Tuning a helical minibinder against ectoine synthase

The starting design was a 92-residue helical minibinder that rested its second and third helices against a mostly β-strand surface of ectoine synthase from Rhizobium radiobacter. All structures here were computed, and every change in binding reflects how a structure prediction model judged that variant's interface, with nothing measured.

Target sequence: MILRSLASIEGTERDIQSGTGKWRSMRLALAEDGAGASFSVTTVYAGTVTRMHYRNHVETVYILEGEAVLTNHETNEMHPIRGGDLYILDKHERHSVHAITLLKAISIFSPPLTGAEDHDDSGSYPAS

Starting design: GEISKEKQKEMLREMIKLLELIQKGVKGADKALDKLLQEYFLQVESKEAKMANIMINKHFEKGMFLDDEKEKNEAFDKAKKAAREAIKVLNQ

On helix 2, the binder's Asp34 formed a salt bridge with target Lys22, while Gln38, Phe41 and Leu42 covered target Ala46, Gly47, His98 and Ile100. On helix 3, Glu61 paired with target Arg51, Lys58 and Lys62 reached target Asn76, and Phe65 lay among target Arg51, Met52, His73, Arg94 and His95. Each trial mutated the best design so far, called the template.

Trial 1. In this model, M55I/K58R/K62R/M64R appeared to leave the binder far worse at binding the target. The template's Lys58 and Lys62 had hydrogen-bonded around target Asn76 and His73, with Met55 touching target Met78 and Met64 touching target Arg51. The variant had no reliable placement, so repulsion between its Arg64 and target Arg51 was only one possible cause.

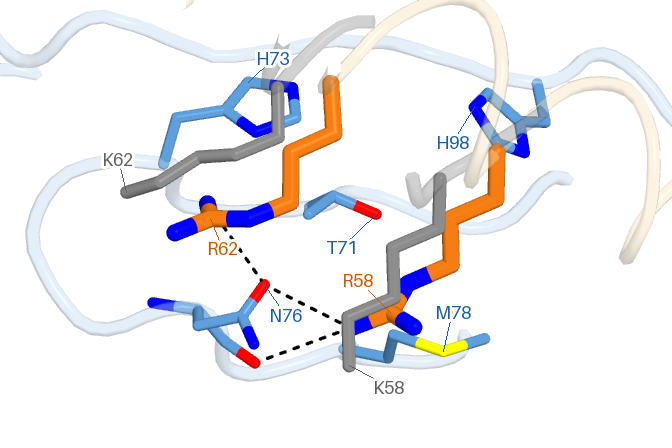
K58R and K62R near target His73, Asn76 and Met78, with old side chains gray, new ones orange and target residues blue. These views use one predicted model apiece and draw its polar contacts as dashes; a bond that most other predictions lack is treated as absent in the text.

Trial 2. The L42Y/F60Q/E61L variant was predicted to perform far worse than the template. The model could not dock it with confidence. Leucine cannot make Glu61's salt bridge to target Arg51 or its hydrogen bond to target Ser96, a likely cost. Binder Leu42 had touched target Ala46, while Phe60 had only grazed the interface.

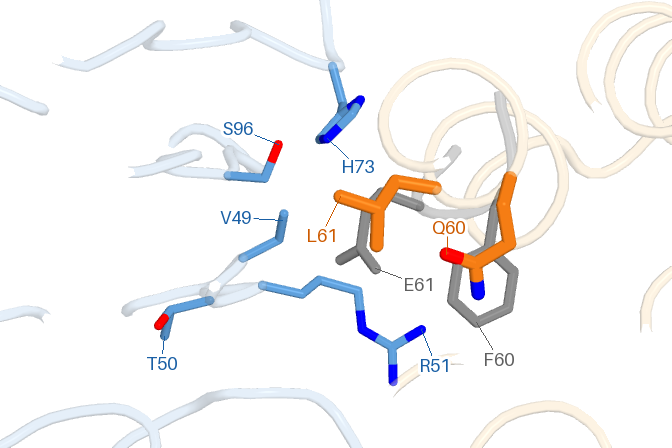
E61L and F60Q beside target Val49, Arg51 and Ser96.

Trial 3. The K31M/E61N/F65A variant showed sharply reduced predicted binding. No dependable pose emerged. Binder Lys31 had made no lasting contact, so the likelier causes were the lost charge opposite target Arg51 and the removal of Phe65's broad ring from beside target His73 and Arg94.

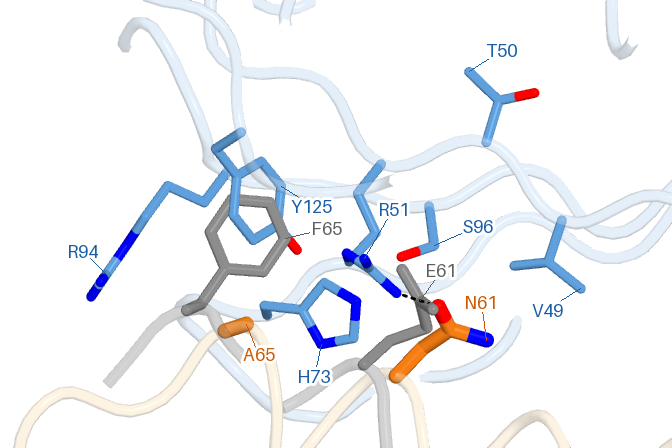
F65A and E61N with target Arg51, His73, Arg94 and Ser96.

Trial 4. With N53K/E61D/F65M in place, the modelled binder plausibly bound the target less well. Its Lys53 gained a hydrogen bond to the backbone of target Gly47. Asp61 kept the links to target Arg51 and Ser96 and added one to His98, but left Val49. Met65 traded target His95 for Tyr125, and binder Lys62 stopped packing against target His73. This mix of gains and losses did not clearly explain the decline.

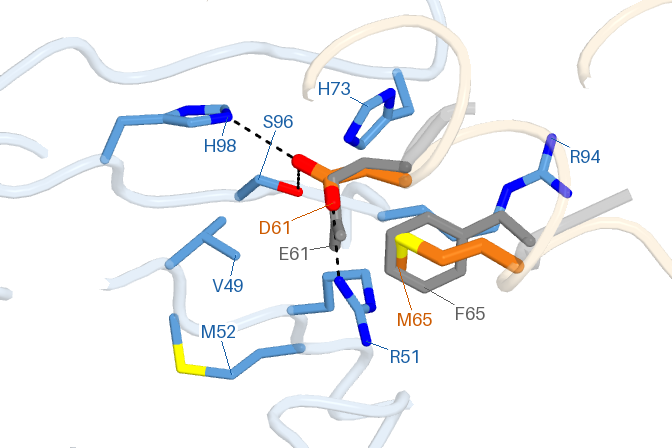
F65M and E61D among target Arg51, Met52, Arg94, Ser96 and His98.

Trial 5. F41M/L42W/I54L/F65I appeared, in the model, to make binding far worse. The mutations reshaped hydrophobic contacts across both helices, including those of Phe41 and Ile54 with target His98 and Ile100. Keeping the side chains greasy was apparently not enough, though without a trustworthy pose no single mutation could be blamed.

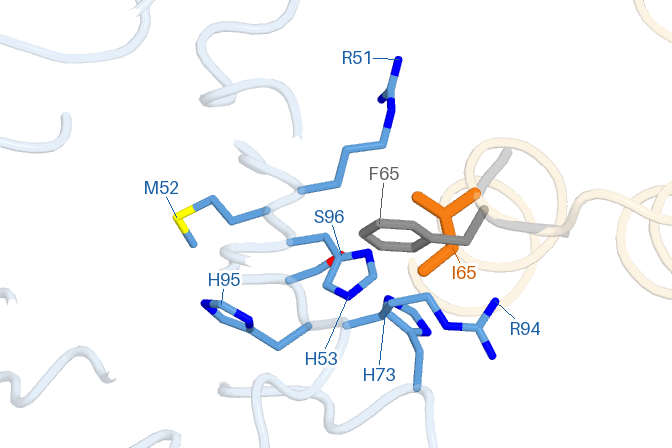
F65I near target Arg51, His73, Arg94 and His95.

Trial 6. Against the target, Q8I/K58F/F60Y was predicted to perform better than the template. Phe58 gave up lysine's hydrogen bond to the backbone of target Asn76 but packed across target Thr71, Asn76 and Met78, suggesting that this patch suited a broad nonpolar face. Ile8 stayed off the interface and Tyr60 only brushed target Arg51. Elsewhere, binder Gln38 gained a hydrogen bond to the backbone of target Ala46, while Met55 and Lys62 let go of target Met78 and His73, respectively. This variant became the template.

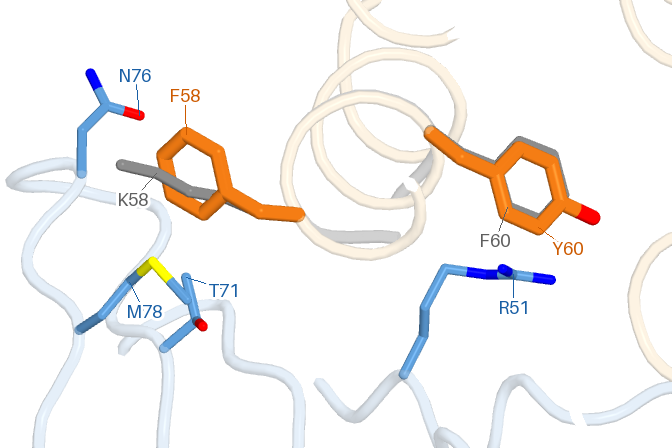
K58F and F60Y with target Arg51, Thr71, Asn76 and Met78.

Trial 7. The K31I/I54L/E61D/F65L variant showed improved predicted binding. Leu54 shifted from target Ile100 toward the hydrophobic Val69 and Met78 while keeping His98. The shorter Asp61 preserved the bonds to target Arg51 and Ser96, and Leu65 retained most of phenylalanine's contacts. Binder Tyr60 now leaned on target Arg51, while Ile31 made no lasting contact. I54L and E61D had each appeared in a losing combination, so their value may have depended on their companions. All four mutations were carried forward.

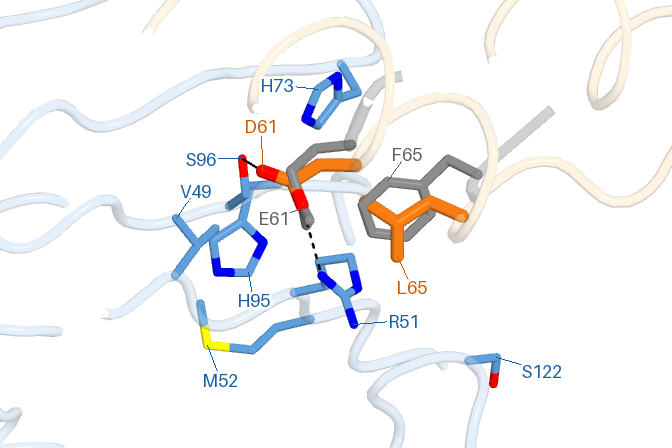
F65L and E61D beside target Arg51, His73 and Ser96.

Trial 8. With F41Y/F58L/K62L, the binder was expected to bind far worse. Tyr41 no longer touched target His98. Leu58 reached only target Thr71, where the ring had also covered His73, Asn76 and Met78, and Leu62 could not keep lysine's hydrogen bond to target Asn76. The grip on that patch had thinned, a plausible reason for the drop.

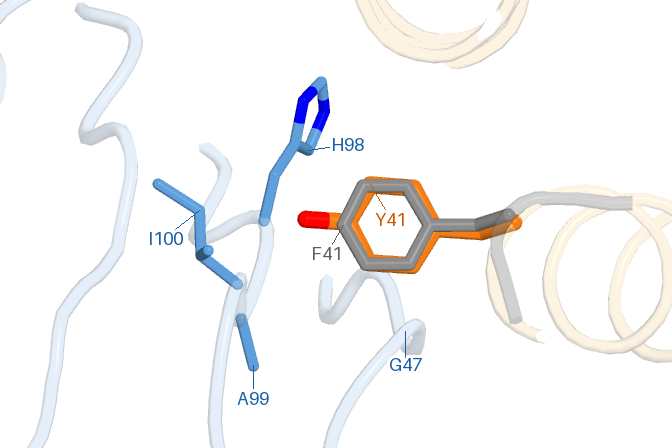
F41Y near target Gly47, His98 and Ile100.

Trial 9. In this model, D34E/F41R/D61Q/K62E left the binder looking far worse at binding. No convincing pose was found. The template's Asp34 had paired with target Lys22 and Arg51, and Asp61 with Arg51. Neutralizing position 61 and putting a charge where Phe41 had covered target Ile100 were both plausible liabilities.

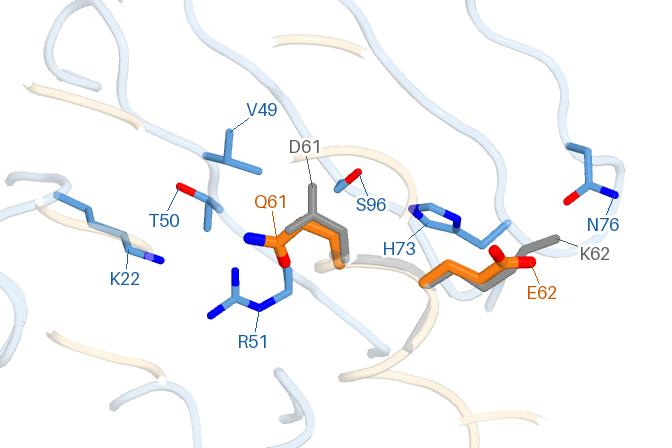
D61Q and K62E, overlaid on the template's pose, with target Arg51, His73, Asn76 and Ser96.

Trial 10. The Q38E/M64F variant was predicted to perform worse than the template. Glu38 formed a salt bridge with target Lys22, but binder Asp34 lost its own, so the new acid seemed merely to take over a partner. Glutamine's hydrogen bond to the backbone of target Ala46 and its packing on Thr48 also vanished. Phe64 touched target Arg51 as methionine had.

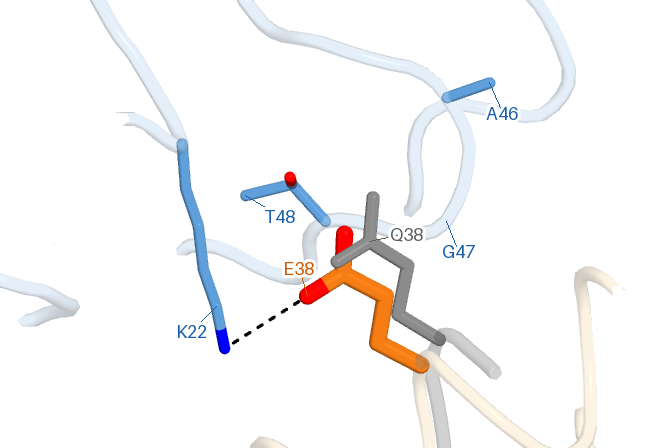
Q38E with target Lys22, Ala46, Gly47 and Thr48.

Trial 11. F41P/K62N/L66G/D67V showed greatly reduced binding in the prediction. The variant could not be placed reliably. Proline at 41 probably disturbed helix 2 as well as removing the ring. Valine in the loop after helix 3 could not reproduce Asp67's salt bridge to target Arg94, and binder Lys62, which had bonded to target Asn76, was shortened.

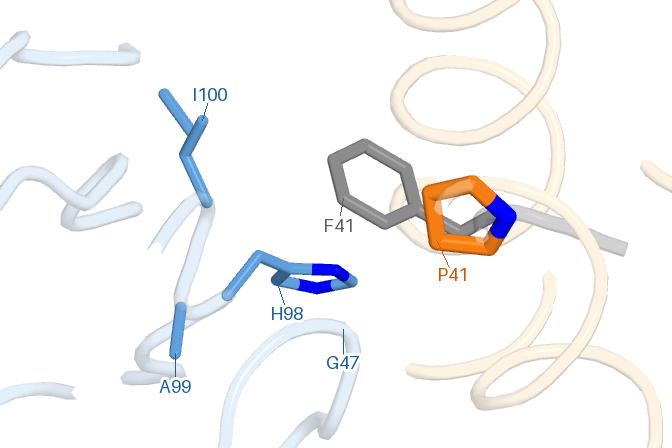
F41P beside target Gly47, His98 and Ile100.

Trial 12. With L42I/L54F/Y60H/D61N in place, the computed interface plausibly held far less well. Ile42 only skimmed target Ala46, and Phe54 exchanged target Met78 for Ile100. His60 and Asn61 both hydrogen-bonded to target Arg51, but the salt bridge from position 61 and its bond to target Ser96 were gone. Neutral hydrogen bonds seemed a poor substitute for the carboxylate.

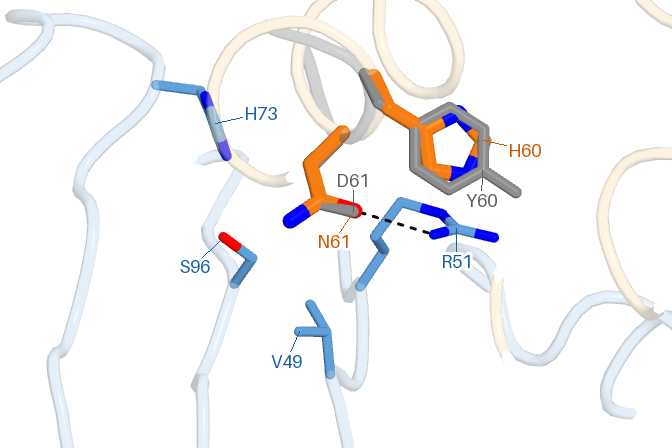
D61N and Y60H near target Arg51 and Ser96.

Trial 13. In the model, L65R/L66F appeared to weaken binding greatly. Arg65 kept leucine's neighbors and hydrogen-bonded to target His73, but brought a positive charge close to target Arg94, which probably repelled it. Phe66 made no stable contact. Binder Asp34 and Tyr60 also lost their hold on target Arg51, and Phe41 left target His98.

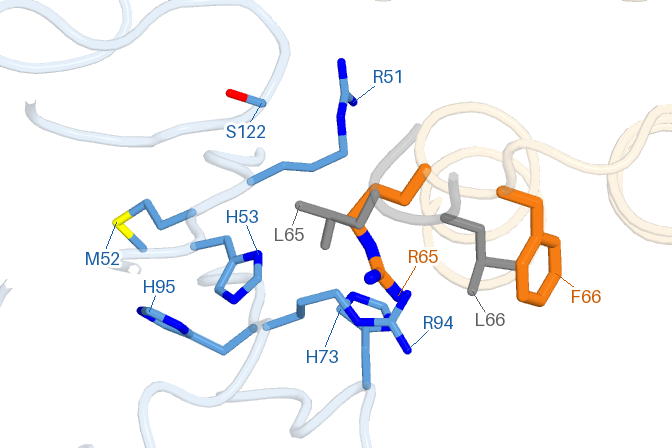
L65R and L66F with target Arg51, His73 and Arg94.

Trial 14. Against the target, N57R/F58N was predicted to fare far worse than the template. Arg57 still touched target Val49 but sat near the like charges of target Lys22 and Arg51. Asn58 hydrogen-bonded to target Thr71 while abandoning His73, Asn76 and Met78. Repulsion and lost packing could both have contributed.

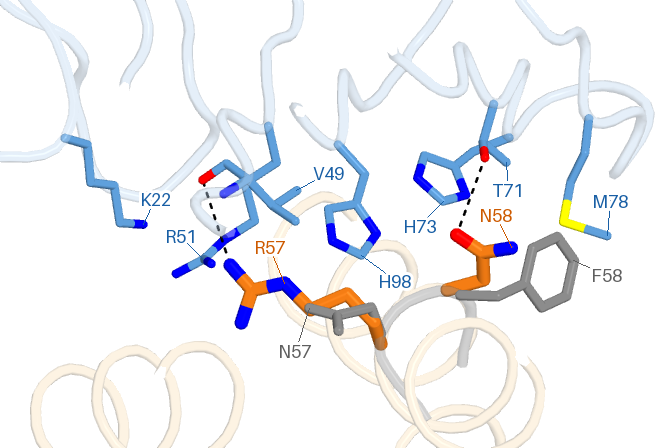
F58N and N57R among target Lys22, Val49, Arg51, Thr71 and Met78.

Trial 15. The N57A/A86F variant showed better predicted binding. Ala57 packed against target Val49 as asparagine had, and Phe86 on helix 4 made no steady contact with the target. Alanine favors helices and suits a nonpolar neighbor, but the contacts themselves did not explain the gain. The pair joined the template.

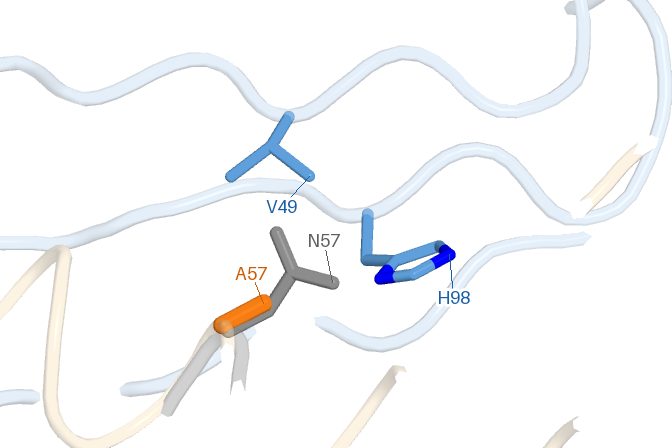
N57A beside target Val49 and His98.

Trial 16. With Q38F/L42Y, the binder was expected to bind far less well. Phe38 packed along target Ala46, Gly47 and Thr48 but lost glutamine's backbone hydrogen bond, while Tyr42 added bonds to the backbone of target Ala46 and Gly47. The interface looked no sparser, so the contacts left the large drop unexplained.

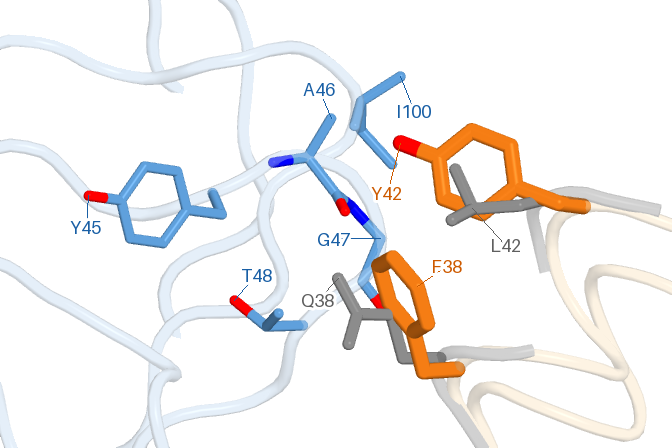
Q38F and L42Y along target Ala46, Gly47 and Thr48.

Trial 17. In this model, D34Y/D61Y/L65I appeared to make the binder far worse at binding. The pose became uncertain. Both binder aspartates that had paired with target Arg51 were gone, along with the bridge to target Lys22, and β-branched isoleucine may have fitted the end of helix 3 less well than leucine.

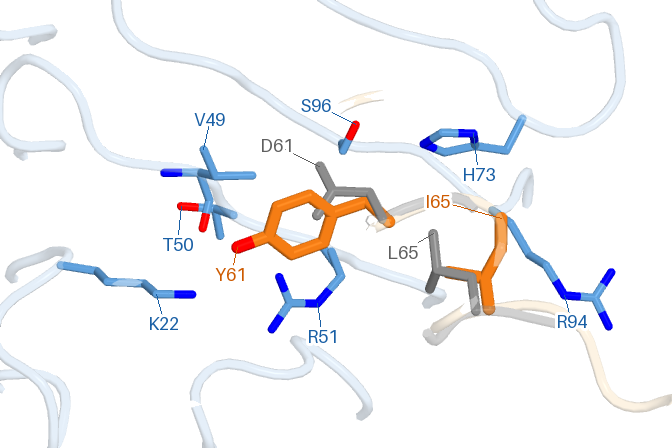
L65I and D61Y, overlaid on the template's pose, with target Arg51, His73, Arg94 and Ser96.

The best design came from trial 15 and carried Q8I/K31I/I54L/N57A/K58F/F60Y/E61D/F65L/A86F. Its interface was modelled with confidence, and it was predicted to bind far better than the starting design.

Final design: GEISKEKIKEMLREMIKLLELIQKGVKGADIALDKLLQEYFLQVESKEAKMANLMIAFHYDKGMLLDDEKEKNEAFDKAKKAAREFIKVLNQ

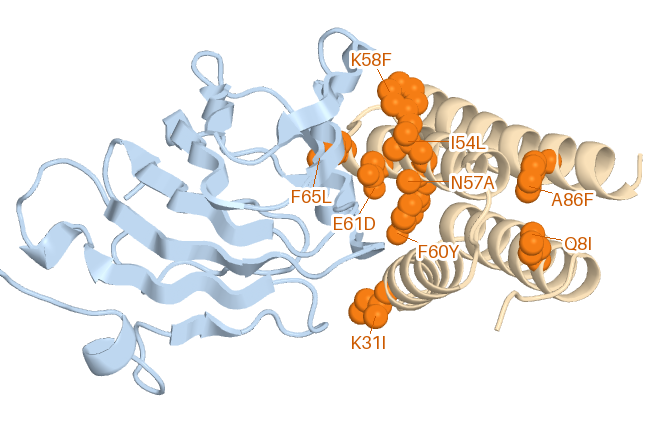
The final complex, with the target pale blue, the binder pale orange and side chains that differ from the start shown as orange spheres.

Because mutations always came in groups, the preferences at individual positions remain inferences. The predictions favored acids facing the target's basic residues: binder Asp34 for Lys22 and Arg51, Asp61 for Arg51 and Ser96, and Asp67 for Arg94. Every variant without an acid at 61 did far worse.

Around those charges, they favored closely fitted packing: binder Phe58 over target Thr71, His73, Asn76 and Met78, Leu54 by target Val69, Met78 and His98, Leu65 among target Arg51, His73 and Arg94, and a small Ala57 against target Val49. Binder Tyr60 and Met64 flanked target Arg51. No variant that replaced binder Gln38, Phe41 or Leu42, which covered target Ala46 to Thr48 and Ile100, came out ahead, nor did any that replaced Lys62, the partner of target Asn76.

The predictions argued against placing arginine at binder positions 57, 64 or 65 near the target's positive charges, shrinking the ring at 58, adding bulky aromatics at 38 and 42, or introducing an acid that competes with Asp34 for target Lys22.